The target is trimethylguanosine synthase from a eukaryote, possibly a single domain of it, and the binder is a minibinder of 64 residues.

Target sequence: MESELSNKPTRRRSKKRKLSKRRLKIKGRKRTTEKGISPLVEKYWRQRYNLFSSYDDGIKMDEEGWFSVTPEEIAIRHAERSGGGCVIDCFSGVGGNTIQFAKMCHHVVAIDLDPHKVELAFNNAKIYGVEDYIDFIIGDFFQLASSLKGDVAFLAPPWGGPSYKTIPNFSLDLLKPKDGYSIFQAAQAITPNIIMFLPRNVDLRQVEELSWLSSPPLNIEIEENYVQNHLKGITAYFGGTAFGKLNL

Starting binder sequence: MREKIKLSPEESKLYLEYYSQLFDVKSFEIIDSDISPRKLTLEIDGLEVTFYIQNDDRVRRRLR

Predicted structure:
């Protein structure tokens, strides 16, 4: 069954405007929606090059991927902070972070429970030419964690869909498929070097509490992630990924 | 229904040697492999793990 919406019309991106940005550079625009694209997905499709700069080269997405994939600029930042060793991408999805890790690291293990998402991630890694540096696992991260080897564990678990933005203070209990404490503890079975990507409205007190699940507590560094001057998320760096230059 | 595809002794040794680098385990066993799509299922200390693999030349390069 074919699920890809290919060869879609190019859309001009709508941008929040100051007066000077809107002068005669703004032409008459015709809004077009790809077949099968919901209004919610259309919003993210308009920003597609922020998600994958090579989008037009054959990137494939599922509906969840459109609103959950890490923007490429942010994924590059995560890779820069990883130290270059073996990274476990614990909830790899359609491969946004996986691809950028594979450009900078010796090896990436990309895990997702959904075989279809793994197939999309493999396609997308091939577009970027990095598939050889990645082992793709179809499986449950929580069942695998105690057996995996890796230098850094990367956690970008599902945030529960776009409605997360309406929550004044996003609790780690709202993360999927398990609460954020359970997710973090599973990653600790692999390594203390953890990078965790979280909603911009996350309860930072709870994030700091994660460091205390270790004895002694892990170093922690909190970073705000912006795309085009809009805060998109929070990245927490634990252990060797915090403050220091990890060289693996 | 999964169909068990018997790997050659050489292939089995190659995959087991390679995948042991990814896991901290005491035993590995290949229990299934699909040709299309290419999937390899291992039993690792009683846990089934499925890998999406595209060609074994990659694995050979990493071990040699």
């Amino acid at each position: 069954m074919e699920s890809e919406l290919s060869n879609k019309p190019t859309r001009r991106r709508s941008k929040k405007r100051k007066l000077s940005k809107r002068r005669l550079k703004i032409k008459g625009r015709k809004r077009t929606t790809e077949k099968g694209i919901s209004p919610l997905v259309e919003k993210y499709w308009r920003q597609r090059y922020n998600l994958f700069s090579s989008y037009d080269d054959g990137i494939k997405m599922d509906e969840e991927g459109w609103f959950s994939v890490t923007p490429e600029e942010i994924a590059i930042r995560h890779a820069e902070r990883s130290g270059g060793g073996c990274v476990i991408d614990c909830f790899s999805g359609v491969g946004g972070n996986t691809i950028q890790f594979a450009k900078m690291c010796h090896h990436v293990v990309a895990i997702d429970l959904d075989p279809h998402k793994v197939e999309l991630a493999f396609n997308n890694a091939k577009i970027y030419g990095v598939e050889d540096y990645i082992d793709f696992i179809i499986g449950d991260f929580f069942q695998l964690a105690s057996s995996l080897k890796g230098d850094v564990a990367f956690l970008a678990p599902p945030w529960g869909g776009p409605s997360y933005k309406t929550i004044p203070n996003f609790s780690l209990d709202l993360l999927k498929p398990k609460d954020g404490y359970s997710i973090f503890q599973a990653a600790q079975a692999i390594t203390p070097n953890i990078i965790m990507f979280l909603p911009r409205n996350v309860d930072l007190r709870q994030v700091e509490e994660l460091s205390w699940l270790s004895s002694p507590p892990l170093n922690i560094e909190i970073e705000e992630n912006y795309v085009q001057n809009h805060l998109k998320g929070i990245t927490a760096y634990f252990g060797g990924t915090a403050f220091g230059k990890l060289n693996l | 229904m999964r169909e068990k595809i018997k790997l050659s002794p050489e292939e089995s040794k190659l995959y087991l040697e390679y995948y042991s680098q990814l896991f901290d385990v005491k035993s590995f066993e290949i229990i299934d492999s699909d040709i299309s799509p290419r999937k390899l299922t291992l039993e690792i200390d009683g846990l089934e793990v499925t890998f999406y693999i595209q060609n074994d030349d990659r694995v050979r390069r990493r071990l040699r």

The structures and the effects described here are computed with a structural model, not measured; they are likely, but remain unverified.

The first variant, built on the starting design as baseline, combines three replacements in the binder: Leu22→Ile and Arg58→Phe, on its first and second helices, and Leu47→Ile, on its third strand. Together they are predicted to be tolerated, with no real change in either direction, and the baseline stays as it is. Leu22 lies against the target's Asp135, and its backbone pairs with that of the target's Lys149; Ile22 keeps both contacts and adds Val109. Ile47 still covers the target's Gln143 but loses Leu144. The largest change is at position 58, where Arg58 hydrogen-bonds to the backbone of the target's Asp132 and Ile134 and forms a salt bridge with Asp135, while Phe58 only grazes Ile134 and Asp135. The binder's Arg62 gains a salt bridge with Asp135, which may offset part of the lost charge pairing.

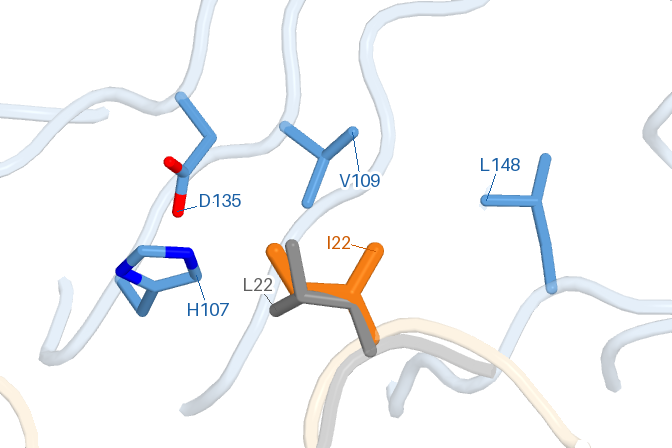
Leu22→Ile in close-up, with the old side chain in gray, the new one in orange and the target's His107, Val109, Asp135 and Leu148 in blue. The close-ups each come from a single predicted structure, whose polar contacts are dashed; the text follows the consensus of the predictions, so the two can differ.

The second variant carries a single replacement, Phe51→Trp, on the binder's third strand. It is predicted to be severely damaging, and the baseline is kept. Phe51 rests against the target's Ile137. Trp51 keeps that contact and adds both packing and a hydrogen bond to Asp135, so the local contacts look richer, although the neighboring Val49 loses its hold on Ile137. The contact list does not account for so large a loss; one possibility is that the bulkier ring fits poorly in a space that suits phenylalanine.

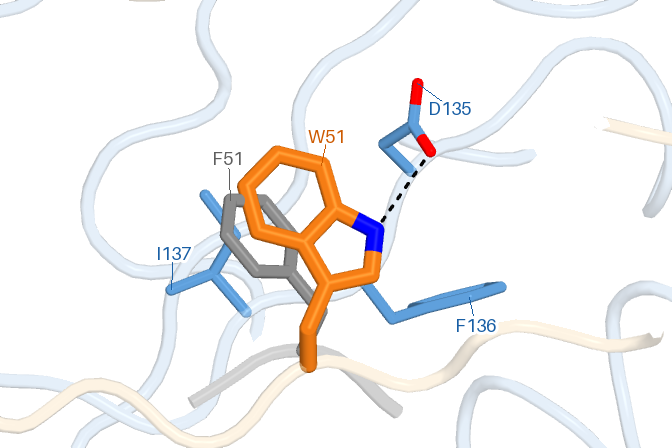
Phe51→Trp in close-up, with the target's Asp135, Phe136 and Ile137.

Next comes Ser20→Phe, on the binder's first helix. This replacement, too, is predicted to be severely damaging, so the baseline does not change. Ser20 sits at the margin of the interface, only just reaching the target's Lys149, and Phe20 reaches no further. The one recorded loss is the packing of the binder's Val49 on Ile137. A large apolar ring with no apolar partner on the target may be a poor exchange for a small polar side chain, though the contacts alone do not explain the size of the effect.

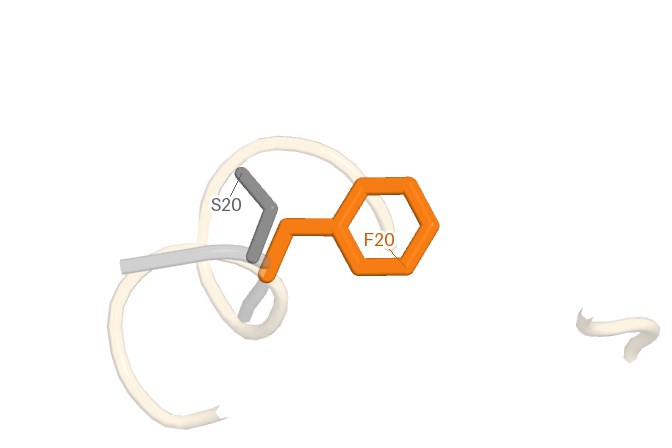
Ser20→Phe in close-up, where no target residue lies near enough to be drawn.

The fourth variant joins Tyr19→His on the first helix to Val49→Ala and Tyr52→Phe on the third strand. The combination is predicted to be severely damaging and is not carried forward. In the baseline, Tyr19 lightly touches the target's Asp135, Val49 packs against Ile137 and Leu144, and Tyr52 lies over Val118 and Phe122 while its backbone pairs with that of Phe136. In the variant, the model no longer places these three residues against the target with any confidence, so no new contacts can be read. Which replacement is responsible cannot be told from this result.

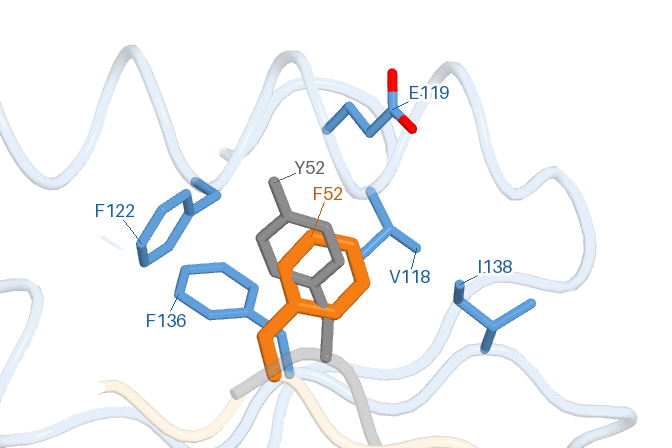
Tyr52→Phe in close-up, with the target's Val118, Glu119, Phe122, Phe136 and Ile138.

Phe23→Tyr, in the loop after the binder's first helix, is tested alone. It is predicted to be severely damaging, and Phe23 stays in the baseline. That phenylalanine packs against the target's Ser147 and Leu148, and its backbone hydrogen-bonds to Lys149. With Tyr23 the model loses confidence in how the residue is placed. The only chemical difference is an added hydroxyl, which suggests that a polar group is unwelcome where the ring meets Leu148.

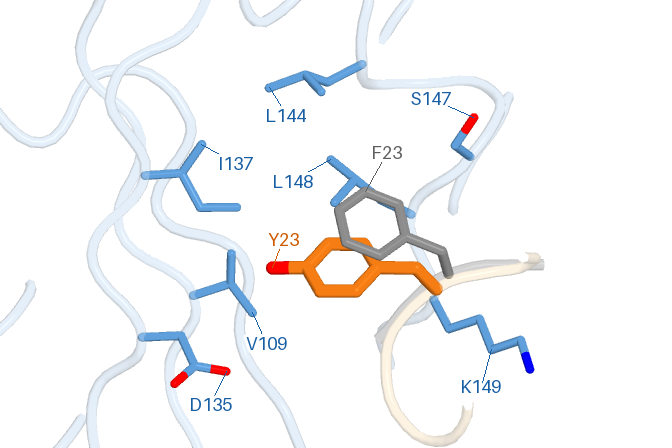
Phe23→Tyr in close-up, with the target's Val109, Asp135, Ile137, Leu144, Ser147, Leu148 and Lys149.

The sixth variant returns to the first helix with Leu22→Gln. It is predicted to be severely damaging, leaving the baseline unchanged. Gln22 gains a hydrogen bond to the target's His107 and packing on Val109, and it keeps the backbone pairing with Lys149, but it gives up the packing on Asp135. Elsewhere, the binder's Arg58 loses its hydrogen bond to the backbone of Asp132, while Arg62 gains a salt bridge with Asp135. The likeliest reading is that a polar amide, even with a hydrogen bond, does not replace leucine's apolar surface here.

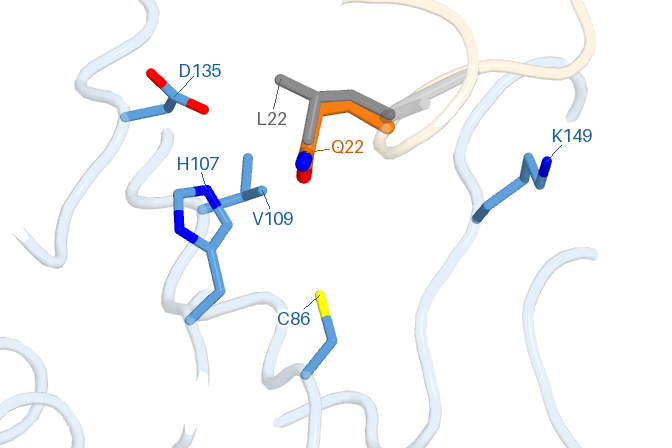
Leu22→Gln in close-up, with the target's Cys86, His107, Val109, Asp135 and Lys149.

Tyr52→Arg changes the binder's third strand at a position already altered once in combination. Alone, it is predicted to be advantageous, and Arg52 joins the baseline. Like Tyr52, it lies over the target's Val118 and Phe122 and keeps the backbone pairing with Phe136. What it adds is a salt bridge with the target's Glu119. A positive charge beside that glutamate is a plausible source of the gain, since little of the earlier packing is given up for it.

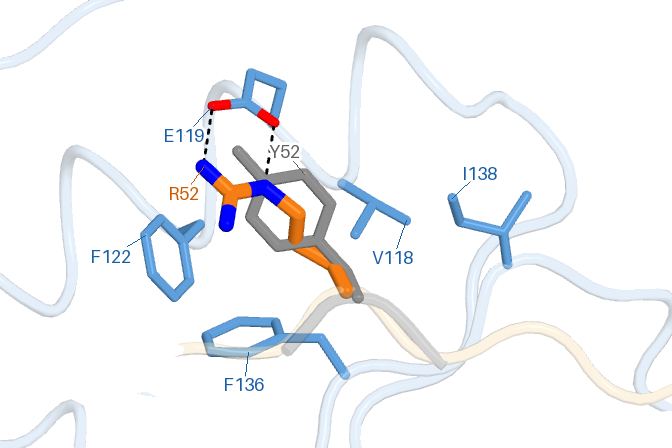
Tyr52→Arg in close-up, with the target's Val118, Glu119, Phe122, Phe136 and Ile138.

Gln21→Tyr, on the first helix, is made on this new baseline. It is predicted to be damaging and is dropped. Gln21 has only a faint contact with the target's Lys149, and Tyr21 adds no more than a light touch on His106. The losses fall on the second helix: Arg58 gives up its hydrogen bond to the backbone of Asp132 and its salt bridge with Asp135, and Arg62 its hydrogen bond to the backbone of His106. The bulkier ring may disturb these polar contacts while offering little in return.

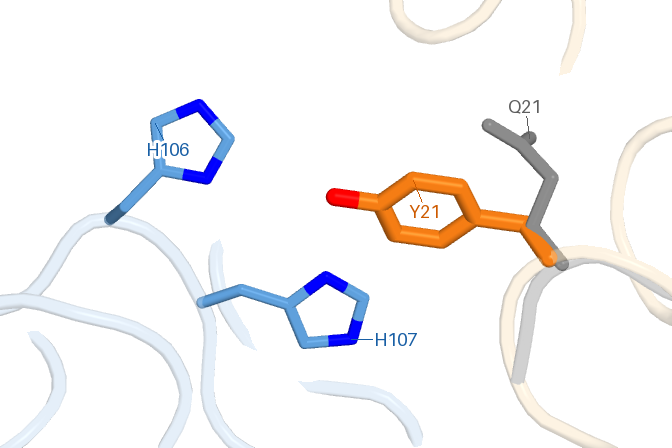
Gln21→Tyr in close-up, with the target's His106 and His107.

The ninth variant combines Val49→Ala on the third strand, Gln54→Leu in the following loop and Arg58→Met on the second helix. It is predicted to be severely damaging, and none of the three is kept. Ala49 holds on to the target's Leu144 but not Ile137. Leu54 still covers Phe122 but loses the packing on Glu131 and the hydrogen bond to its backbone. Met58 merely brushes Asp132, where Arg58 makes hydrogen bonds and a salt bridge. Arg62 picks up several polar contacts, including a salt bridge with Asp135, evidently without making up the difference. Putting two apolar side chains near an acidic stretch is a probable cost, though their shares cannot be separated.

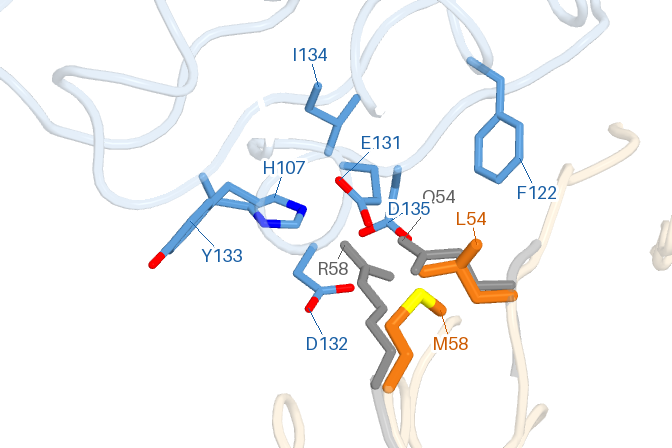
Arg58→Met and Gln54→Leu in close-up, with the target's His107, Phe122, Glu131, Asp132, Tyr133, Ile134 and Asp135.

Tyr19→Met tests one first-helix position by itself. It is predicted to be damaging, and Tyr19 remains. The tyrosine's light touch on the target's Asp135 disappears. Around it the changes are mixed: the binder's Phe23 gains Ile137 and Leu144 and Asp24 gains a salt bridge with Lys149, whereas Leu22 loses His107, Val49 loses Ile137 and Gln54 loses Glu131. These contacts do not settle why the balance is unfavorable.

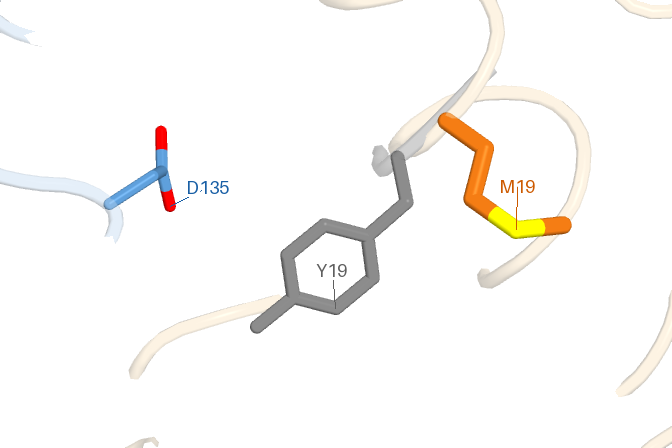
Tyr19→Met in close-up, with the target's Asp135.

The next variant makes three replacements away from the target: Phe28→Met and Ile30→Val on the binder's first strand, and Asp56→Ile at the second helix. Together they are predicted to be advantageous, and all three enter the baseline. None of these residues touches the target before or after. Nearby, however, Gln54 gains a hydrogen bond to the target's Asp135 and Asn55 one to Asp132, while Leu22 exchanges His107 for Val109, Val49 loses Ile137 and Arg52 loses Val118. Removing the negative charge of Asp56 close to the target's aspartates may contribute, but the three effects are not isolated.

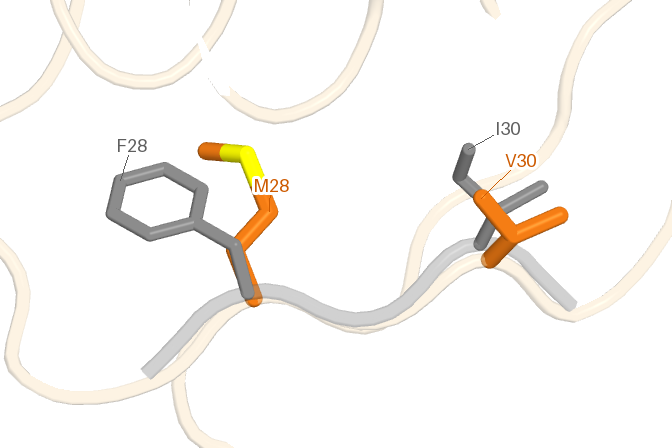
Phe28→Met and Ile30→Val in close-up, where no target residue lies near enough to be drawn.

Leu22→Tyr, Val25→Leu and Thr50→Asp are then made together, on the first helix, the loop after it and the third strand. The combination is predicted to be severely damaging and is set aside. Tyr22 reaches the target's Cys86, His107 and Val109 and hydrogen-bonds to His107, but leaves Asp135. Leu25 loses a faint contact with Ser147. Asp50 retains the backbone pairing with Ile138 but not the side-chain packing there. A charged group beside that isoleucine is a likely burden, although the blame cannot be assigned to it alone.

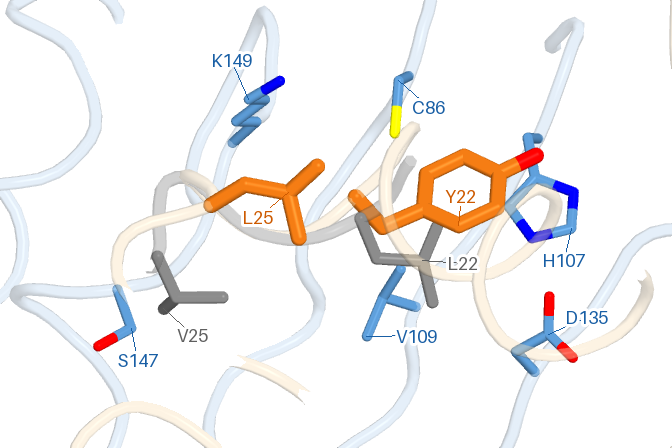
Leu22→Tyr and Val25→Leu in close-up, with the target's Cys86, His107, Val109, Asp135, Ser147 and Lys149.

Another triple variant brings Phe23→Met in the loop, Val49→Trp on the third strand and Arg62→Tyr on the second helix. It is predicted to be damaging, and the baseline stands. Trp49 spreads across the target's Ile137, Leu144, Ser147 and Leu148, far more than Val49, which meets only Leu144. Met23, however, loses Leu148, and Tyr62 loses both the packing on His107 and the hydrogen bond to it. The losses at 23 and 62 may outweigh the wider coverage at 49.

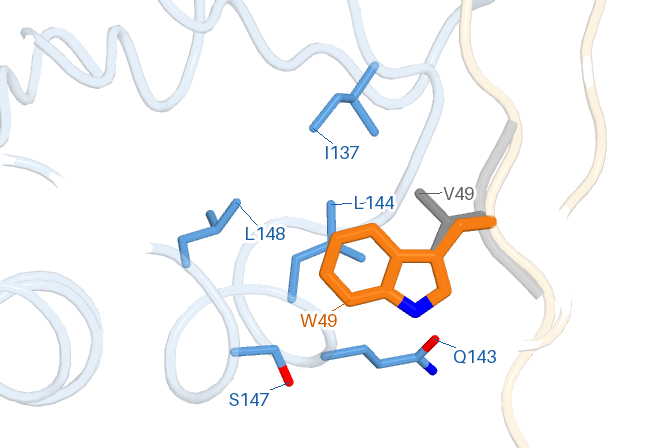
Val49→Trp in close-up, with the target's Ile137, Gln143, Leu144, Ser147 and Leu148.

Leu22→Tyr returns with two different partners, Thr50→Tyr on the third strand and Arg58→Ile on the second helix. This set is predicted to be damaging and is not adopted. Tyr22 again trades Asp135 for Cys86 and His107, this time without a side-chain hydrogen bond. Tyr50 keeps both its backbone pairing with the target's Ile138 and its packing there. Ile58 still lies against Asp132 but loses the hydrogen bond to its backbone and the contact with Tyr133, and the binder's Asn55 lets go of Asp132. Lost polar contact with the aspartate is a reasonable, unproven explanation.

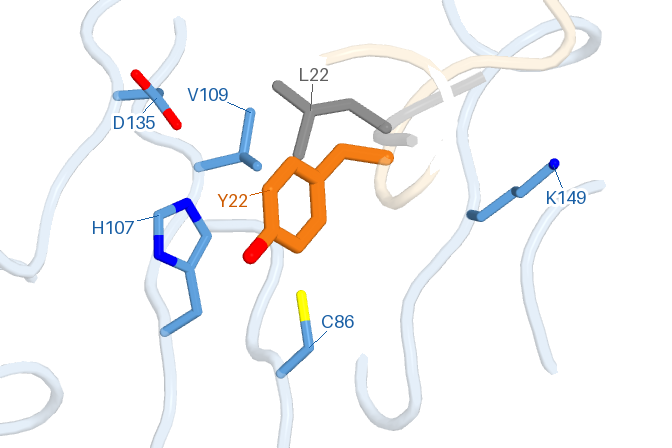
Leu22→Tyr in close-up, with the target's Cys86, His107, Val109, Asp135 and Lys149.

Ser36→Ile changes a binder loop residue that has no contact with the target. The replacement is predicted to be advantageous, and Ile36 is carried forward. It does not touch the target either, and no other contact changes. The interface therefore offers no explanation; an effect within the binder itself is possible, but nothing here shows it.

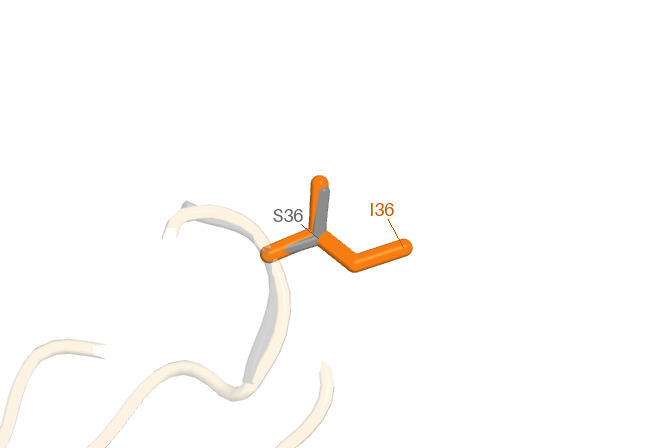
Ser36→Ile in close-up, where no target residue lies near enough to be drawn.

The last variant is Gln54→His, in the loop before the second helix. It is predicted to be damaging, so Gln54 stays. The glutamine side chain hydrogen-bonds to the backbone of the target's Asp132 and Ile134 and to Asp135. His54 packs on Phe122 and Glu131 and bonds to the backbone of Glu131 and Ile134 instead. Arg58 regains its salt bridge with Asp135 but loses His107, and Asn55 loses Asp132 altogether. The loss of polar contacts to Asp132 may outweigh what is gained.

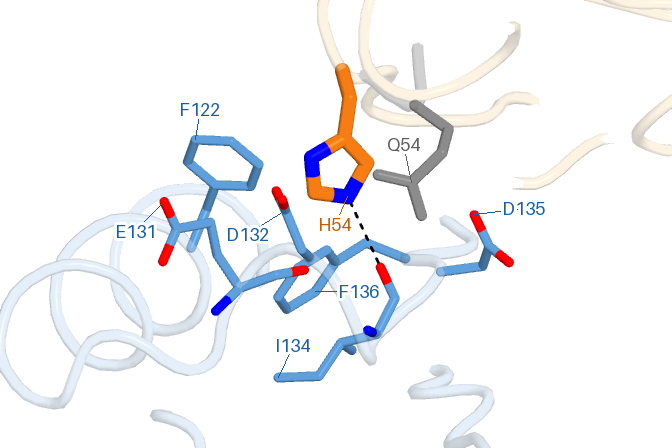
Gln54→His in close-up, with the target's Phe122, Glu131, Asp132, Ile134, Asp135 and Phe136.

The best design overall is therefore the one with Tyr52→Arg, Phe28→Met, Ile30→Val, Asp56→Ile and Ser36→Ile, and it is predicted to be far better than the starting design.

Final binder sequence: MREKIKLSPEESKLYLEYYSQLFDVKSMEVIDSDIIPRKLTLEIDGLEVTFRIQNIDRVRRRLR

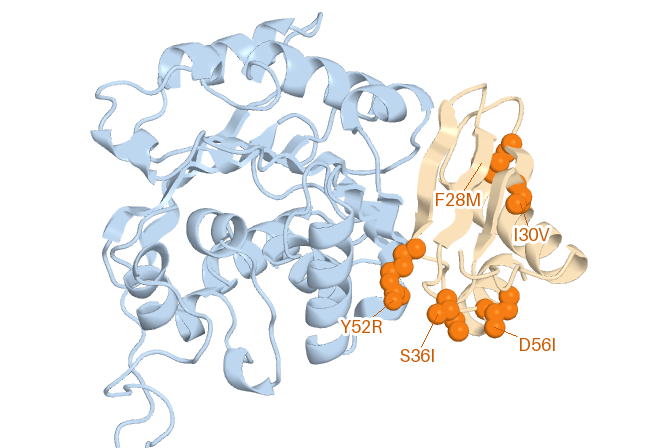
The whole final complex, with the target in pale blue, the binder in pale orange and the side chains that differ from the start as orange spheres.

Taken together, the predictions favor a binder that meets this target with an apolar center and a polar, largely positive rim. At the center, they favor phenylalanine at 23, against the target's Ser147 and Leu148, and at 51, against Ile137; an added hydroxyl at 23 or a larger ring at 51 is best avoided. Position 22 calls for an apolar, aliphatic side chain: glutamine fails alone, tyrosine appears only in losing combinations, and isoleucine is tolerated in company. Valine at 49 and threonine at 50 are the safer choices, though their alternatives were tried only alongside other changes.

Around the rim, arginine at 52 suits the target's Glu119, and glutamine at 54 suits the stretch from Asp132 to Asp135. Arginine at 58 and 62 matches the same acidic stretch and His107, but the evidence is weaker, since phenylalanine at 58 is tolerated in one combination and 62 was changed only in company. On the first helix, the predictions advise against bulky aromatic rings at 20 and 21 and against methionine in place of Tyr19. Finally, residues that never touch the target, such as 28, 30, 36 and 56, deserve attention too, because changes there are predicted to help even where the interface does not show why.